# Mutational analysis of a nanobody designed against a DUF4312 family protein

The target was a DUF4312 family protein from Clostridiaceae.

Target sequence: MNEELLKEKTLSLTISSEGKTMEELYNSILLKLRKEVYAKAGGYLIQMVPLSFVVKDYHTEEKIEKFLLLFLPKKRVKYFLTAEITVKVKILNSIR

Starting nanobody, numbered sequentially along the chain: QVQLAESGGGLVQAGGSLRLSCAASGRTFSIFLMGWFRQAPGKERDFVAGIFWSGSFPYYADSVKGRFTITRDNYKNTLYLQMDSLKPEDTAVYYCKGWSLGSLAPDFSSVWGQGTLVTVSS

Predicted complex (target, then binder):
Amino acid sequence: MNEELLKEKTLSLTISSEGKTMEELYNSILLKLRKEVYAKAGGYLIQMVPLSFVVKDYHTEEKIEKFLLLFLPKKRVKYFLTAEITVKVKILNSIR
Amino acid sequence: QVQLAESGGGLVQAGGSLRLSCAASGRTFSIFLMGWFRQAPGKERDFVAGIFWSGSFPYYADSVKGRFTITRDNYKNTLYLQMDSLKPEDTAVYYCKGWSLGSLAPDFSSVWGQGTLVTVSS
């Protein structure tokens, strides 16, 4: 009945990103992960299941900025994360 | 699609404890990250805590570190936030968020729960 061929791959990827909030950082990590998996899939990606997440580096940078016309200091925080992420993907070979 | 439902909010005295739950349903195998956010009236939504899909790497905002504990039960598809040593500034609507990737399109998406109110009286 079905002529579809499914391939399963396990991919380990190191993803680094940054954001001004933790939400932005998480969004950016996932967007980069998606792009890397899509590039390496080698077919039509139909499923991605996370297997592991290992932090390689996490840190923040803080800056306090003042302007001559403004007397209130402005604190800027940037979050950085590098993680090794392992996913299992299901890829459909194009036979239709 | 994924749906999230929070529960466990309520009124508590300062110094007390509450445990929030966020039940996930639907295609939960696609969830990569889960987290808690909170919003006090008139303020921006703030990140509280996050955790990855395997229950690894819990991360906490500085304001809650050491007082709050995030855990995930993959069997029950439920995210928890144990809140201890509560302070009046913890008063907010608490939201559960999930980050998932669709099975038919590799697009990133996120889903929010409806929120649960936590009030900490002095």

All structures and binding outcomes here were computed predictions, and none was measured experimentally.

## 1. F52Y

F52Y, in CDR2, was predicted to be detrimental to binding relative to the parent, the best design so far. Phe52 had packed against target Tyr26 and Phe53, whereas tyrosine contacted Phe53 and Val55. Binder Ser56 also lost its hydrogen bond to the target backbone, suggesting that the added hydroxyl displaced the loop.

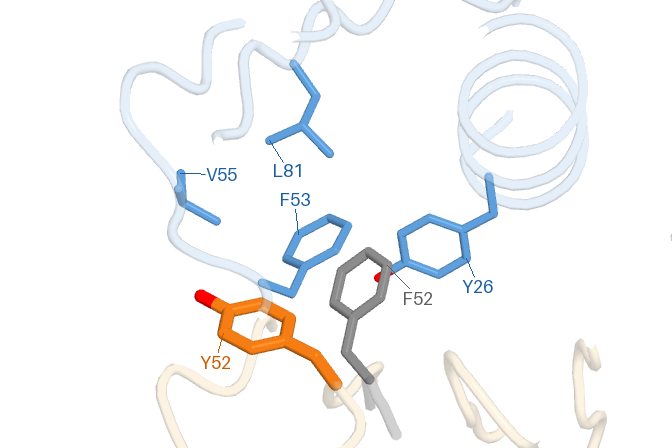
F52Y with target Tyr26, Phe53, Val55 and Leu81, showing the old side chain in gray, the new one in orange and target residues in blue. Each close-up shows one of several predicted models, with close polar atoms joined by dashes; the text follows the consensus of the predictions, so the two can differ.

## 2. F29S

F29S, in CDR1, made the binder stick far more tightly in the prediction and became the parent. Phe29 had rested on target Gln47, which serine only grazed. Removing the ring may have let the loops settle: binder Leu101 gained packing against target Leu30 and Leu33, and binder Ser103 formed a backbone hydrogen bond to target Arg34. The salt bridge from binder Asp107 to Arg34 was lost.

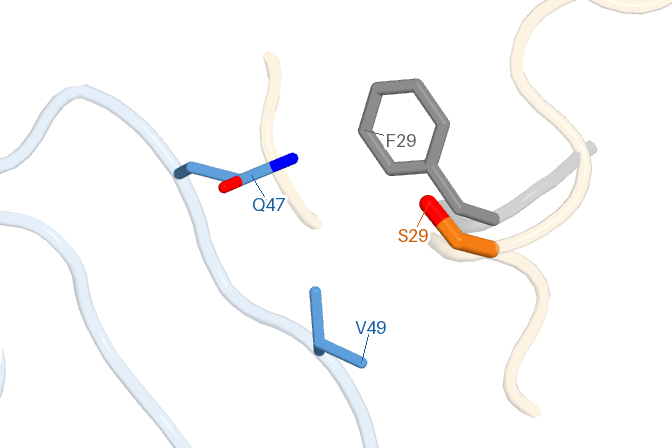
F29S with target Gln47 and Val49.

## 3. F52I

When F52I was introduced, predicted binding weakened greatly. Phenylalanine had reached target Tyr26, Phe53 and Leu81, but the shorter isoleucine retained only Phe53. Binder Phe47 also lost contact with Tyr26, so this hydrophobic patch was probably underfilled in this parent.

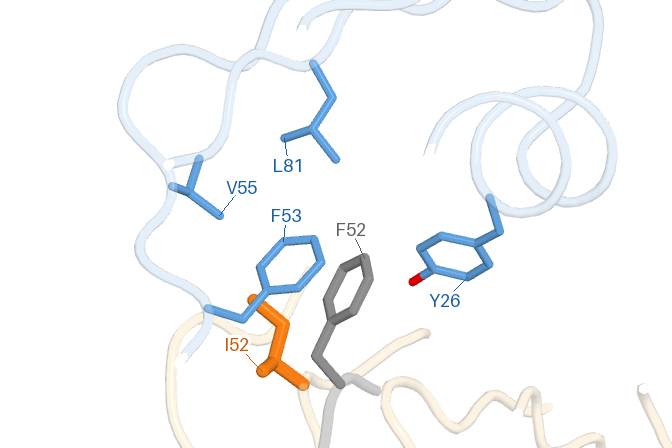
F52I with target Tyr26, Phe53, Val55 and Leu81.

## 4. G50P

G50P, in CDR2, was predicted to be strongly detrimental. Proline packed against target Tyr26, which glycine had only brushed, but binder Phe47 lost Tyr26 and binder Phe57 lost target Tyr58 and Leu81. Proline's bulk and restricted backbone may have pushed these neighbors out of position.

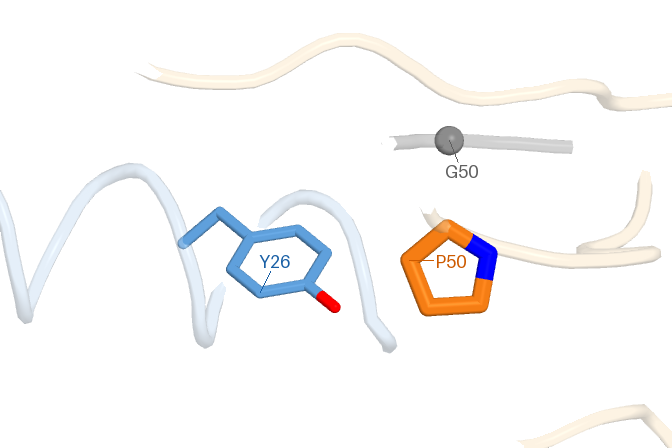
G50P with target Tyr26.

## 5. I31T

I31T, in CDR1, left the modelled binder sticking far less tightly. Both side chains lay at the margin of target Pro50, so local contacts did not explain the result. The effect may have been indirect, since in CDR3 Ser103 lost its hydrogen bond to target Arg34 and Phe108 separated from target Asn27 and Leu31.

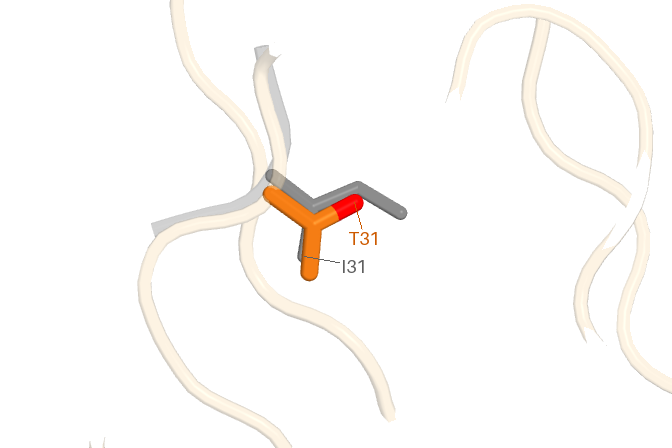
I31T, with no target residue close enough to be drawn.

## 6. S30I, F32H, W53H and F57V

With S30I, F32H, W53H and F57V introduced together, predicted binding weakened greatly, and the mutant could not be placed reliably on the target. In the parent, Ser30 had been peripheral, Phe32 had packed among target Leu30, Leu33, Met48 and Pro50, Trp53 against Pro50 and Leu51, and Phe57 against Val55, Tyr58 and Leu81. Smaller or more polar replacements for these aromatics probably covered the hydrophobic surface poorly.

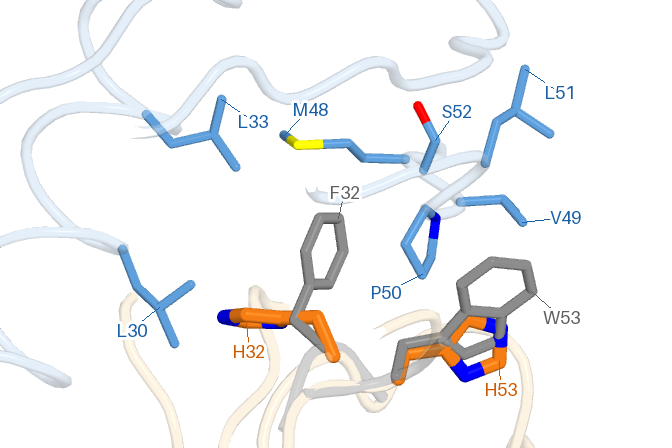
F32H and W53H laid onto the parent's pose, with target Leu30, Leu33 and Met48 through Ser52.

## 7. F32L

F32L, in CDR1, was predicted to be beneficial and was carried forward. Leucine kept phenylalanine's contacts with target Leu30, Leu33 and Pro50 but gave up Met48, Val49 and Val87. Binder Ser30 gained a hydrogen bond to the backbone of target Met48, and binder Leu101 gained Pro50 packing and a backbone hydrogen bond to Arg34. A smaller hydrophobic residue apparently left room for its neighbors to engage.

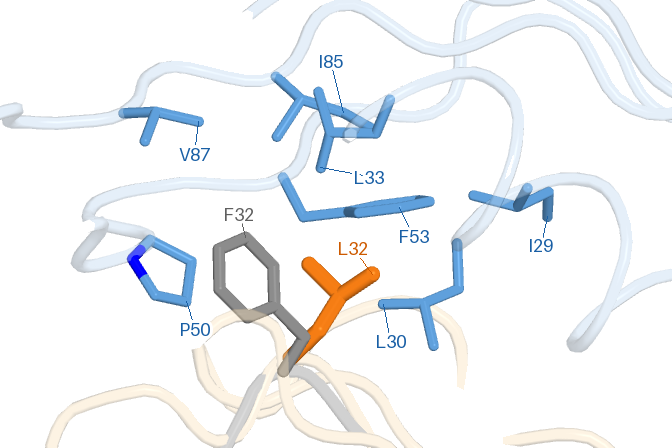
F32L with target Leu30, Leu33, Pro50, Phe53 and Val87.

## 8. Y59K, K97T, L101K and S103E

Y59K, K97T, L101K and S103E together made the binder stick far less tightly in the model, with no dependable binding mode. The mutations removed Tyr59 from target Met22 and Tyr58, eliminated the Lys97 salt bridge to target Glu23, and replaced Ser103, whose backbone had bonded to target Arg34. They also put a charge where Leu101 had packed among target Leu30, Leu33, Met48, Pro50 and Val87. Any of these changes could have contributed.

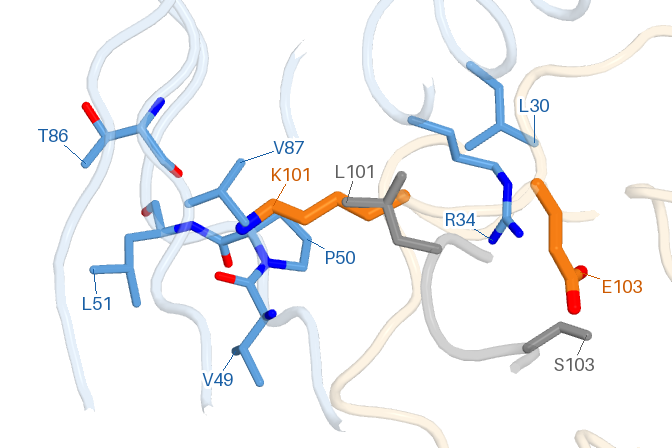
L101K and S103E laid onto the parent's pose, with target Leu30, Arg34, Pro50 and Val87.

## 9. F52L

When F52L was introduced, predicted binding weakened. Like isoleucine earlier, leucine kept target Phe53 but lost Tyr26, as did binder Phe47. The hydrogen bond from binder Ser30 also disappeared. With these neighbors, an aliphatic side chain again appeared to fill the site less well than phenylalanine.

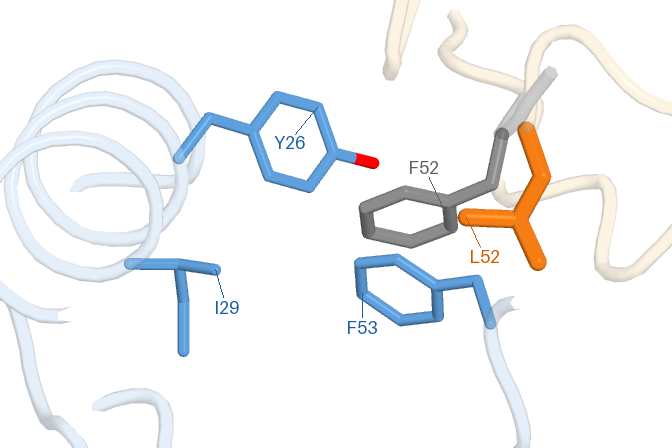
F52L with target Tyr26, Ile29 and Phe53.

## 10. F52I, Y59V, K97R and D107P

The combination of F52I, Y59V, K97R and D107P was predicted to be beneficial and became the parent. Ile52 again contacted only target Phe53, against which binder Leu33 now also packed. Val59 retained packing on target Met22 and Tyr58 without tyrosine's hydrogen bond. Arg97 preserved the salt bridge to target Glu23 and added packing, while position 107 had no stable contact before or after. No single mutation could be credited, but the earlier penalty for F52I was apparently context dependent or outweighed.

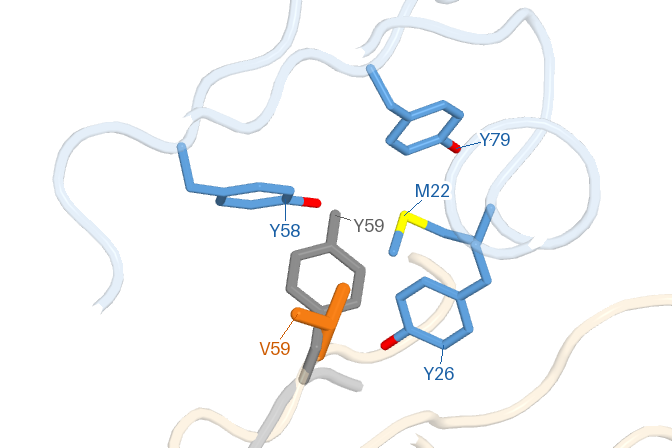
Y59V with target Met22, Tyr26, Tyr58 and Tyr79.

## 11. G102E

G102E, in CDR3, left the binder predicted to stick about as before and was not retained. Glycine had skimmed target Arg34, whereas glutamate packed against target Gln47 and hydrogen-bonded to the Met48 backbone. Loss of the bond between binder Ser103 and Arg34 may have offset those gains.

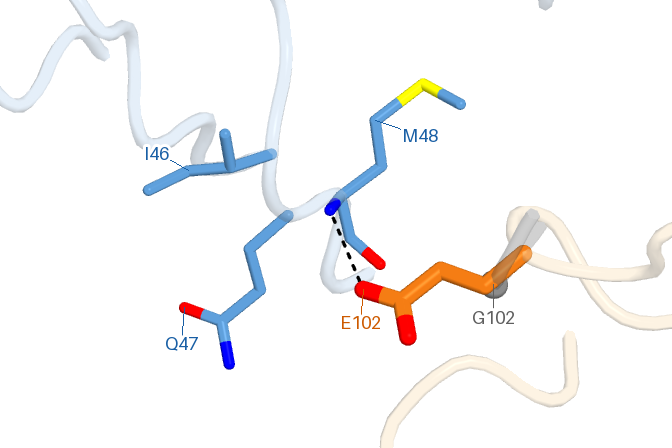
G102E with target Ile46, Gln47 and Met48.

## 12. F57V

When F57V was introduced alone in CDR2, predicted binding weakened greatly and no reliable pose emerged. Phe57 had lain against target Val55 and Tyr58, and valine was probably too short to span them. This mutation may also have contributed to the result for mutant 6.

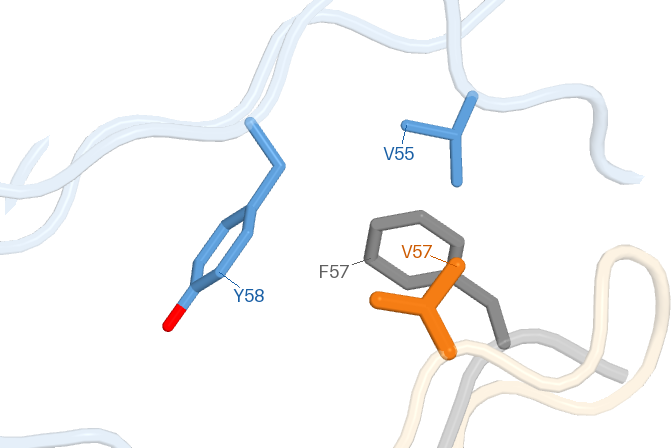
F57V with target Val55 and Tyr58.

## 13. S29M

S29M was predicted to be roughly neutral, and serine was kept. Methionine packed against target Val49, which serine had only grazed, without altering other contacts. The flexible chain seemed to be accommodated at this edge without adding much.

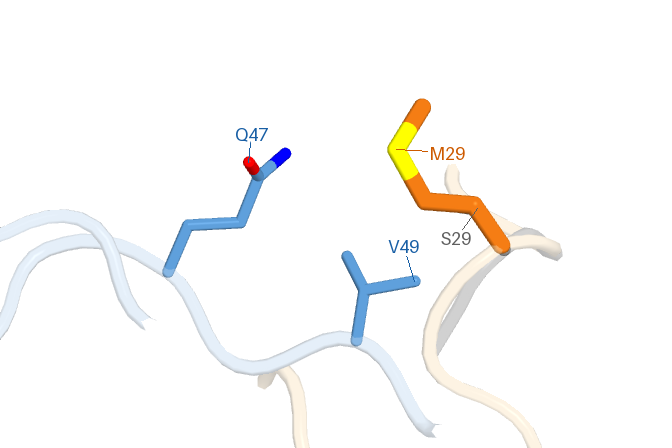
S29M with target Gln47 and Val49.

## 14. S30L, W53Y, F57W and G102D

S30L, W53Y, F57W and G102D together made the modelled binder stick less tightly. Leu30 exchanged serine's hydrogen bond to target Met48 for packing on Val49. Tyr53 bonded to the backbone of target Leu51 but lost tryptophan's packing from Pro50 through Phe53. Trp57 kept target Val55 and Tyr58 and added Leu81, while Asp102 made no lasting contact. Reduced coverage of the target strand was a plausible cause, though it was not isolated.

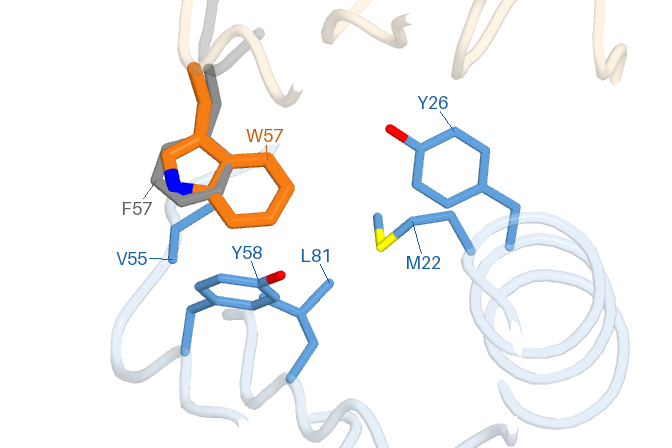
F57W with target Met22, Tyr26, Val55, Tyr58 and Leu81.

## 15. S29F

When S29F restored the original residue, predicted binding weakened. The ring packed against target Gln47 and Val49, but binder Ser30 lost its hydrogen bond and binder Trp53 lost target Pro50 and Leu51. Together with mutants 2 and 13, this suggested that a rigid, bulky ring here disturbed more valuable contacts nearby.

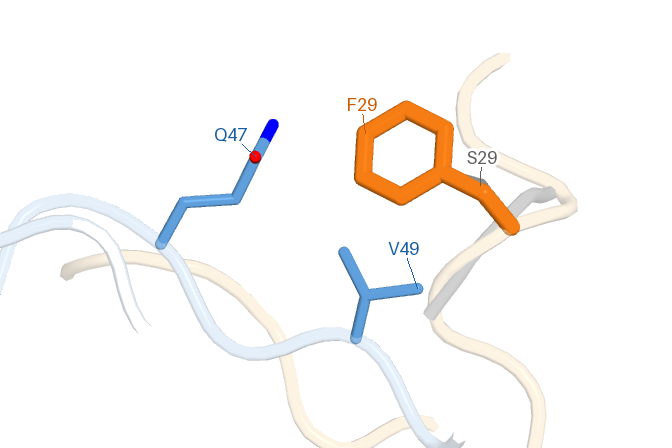
S29F with target Gln47 and Val49.

## 16. L32D

L32D was predicted to be strongly detrimental, and the mutant had no well-defined position on the target. Leucine had packed against target Leu30, Pro50 and Phe53. A carboxylate among these nonpolar residues would probably have lost its hydration without finding a charged partner.

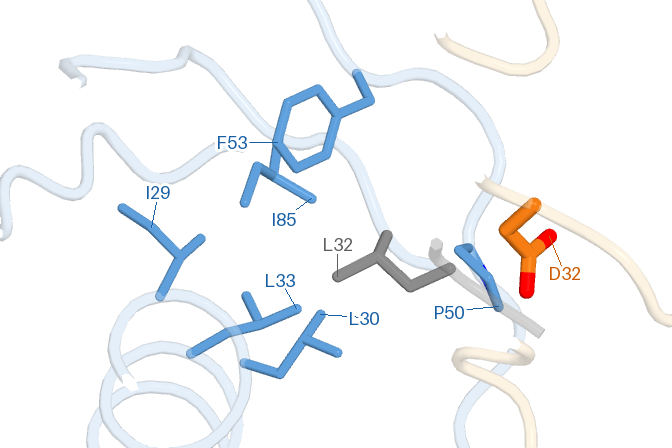
L32D with target Leu30, Leu33, Pro50 and Phe53.

## 17. L33I, I52F, P58T and V59Y

L33I, I52F, P58T and V59Y together made the binder stick less tightly in the prediction. Phe52 added target Tyr26, Ile29 and Leu81, and Tyr59 added packing and a hydrogen bond to target Tyr79. Position 58 remained without steady contact. However, Ile33 lost leucine's contact with target Phe53, and binder Trp53 lost target Pro50 and Leu51. These losses along the strand may have outweighed the gains from the restored aromatics.

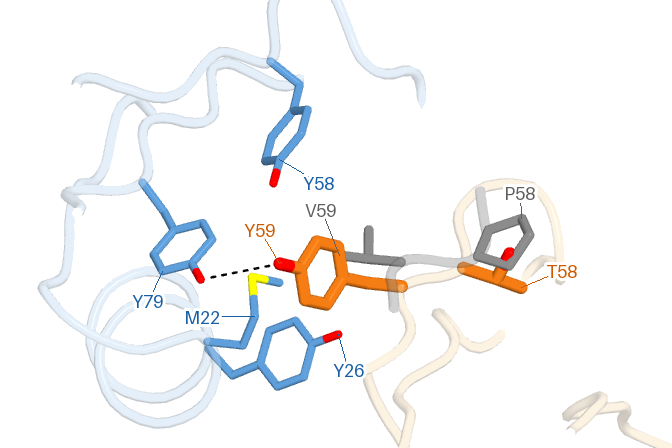
V59Y and P58T with target Met22, Tyr26, Tyr58 and Tyr79.

## 18. V59G, S100Y, A105L and P106E

With V59G, S100Y, A105L and P106E introduced, predicted binding weakened. Glycine abandoned valine's packing on target Met22 and Tyr58, and the CDR3 mutations offered no evident compensation. Position 100 stayed marginal to target Leu30, position 106 stayed marginal to Arg34, and position 105 made no stable contact. Binder Ser30 lost its hydrogen bond, and binder Trp53 again lost target Pro50 and Leu51.

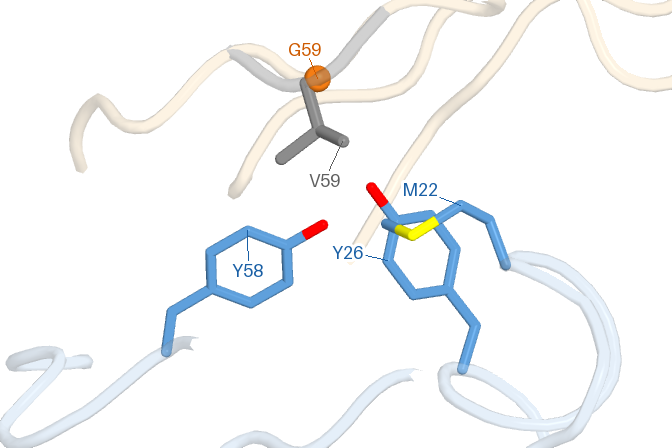
V59G with target Met22, Tyr26 and Tyr58.

## 19. L104I

L104I, in CDR3, was predicted to be about neutral and was not adopted. Leucine had brushed target Arg34, and isoleucine brushed Arg34 and Tyr38. Such a peripheral site probably distinguished little between the isomers.

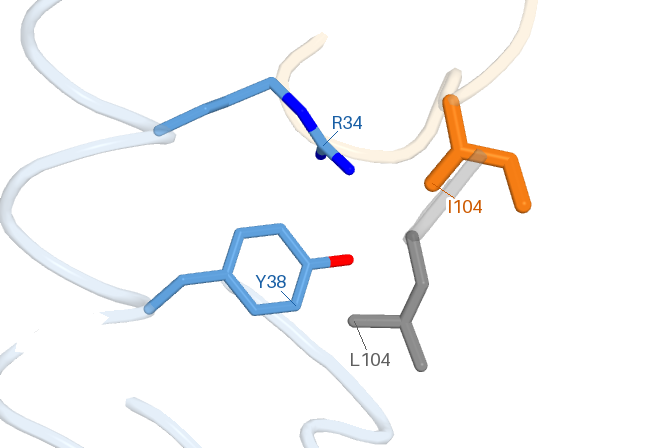
L104I with target Arg34 and Tyr38, the parent laid onto the mutant's pose.

## Final design and target preferences

The best design was mutant 10, carrying F29S, F32L, F52I, Y59V, K97R and D107P. It was predicted to bind far better than the starting nanobody, and its interface was modelled with confidence.

Final sequence: QVQLAESGGGLVQAGGSLRLSCAASGRTSSILLMGWFRQAPGKERDFVAGIIWSGSFPVYADSVKGRFTITRDNYKNTLYLQMDSLKPEDTAVYYCRGWSLGSLAPPFSSVWGQGTLVTVSS

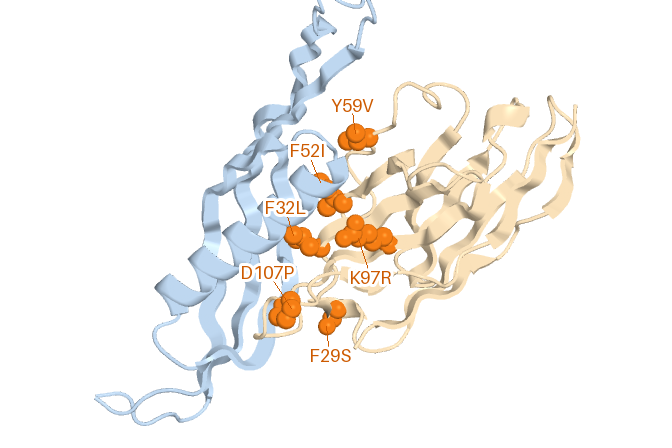
The final complex, with the target in pale blue, the binder in pale orange and side chains that differ from the start as orange spheres.

The predictions favored hydrophobic coverage of the target's helical face and adjoining strand. Binder Leu32, Leu33, Trp99 and Leu101 together covered target Tyr26, Leu30, Leu33, Met48, Pro50 and Phe53. Along the strand, binder Trp53 spanned target Pro50 through Phe53, and position 57 favored a large aromatic against target Val55 and Tyr58. A nonpolar side chain at position 59 covered target Met22 and Tyr58, while framework Phe37 and Phe47 packed on target Glu23 and Met22, respectively. At position 52, phenylalanine beat every single substitution, and isoleucine was favored only alongside the other mutations of mutant 10.

The favored polar contacts were a salt bridge from a basic residue at position 97 to target Glu23, and hydrogen bonds from binder Ser30 to the target's Met48 backbone, from Trp99 to target Asn27, and from the CDR3 backbone to target Arg34.

The predictions disfavored phenylalanine at binder position 29, threonine at 31, a negative charge at 32, proline at 50 and shortening of Phe57 to valine. Added contacts at the edge brought no clear benefit, and the models favored side chains that fitted without displacing their neighbors.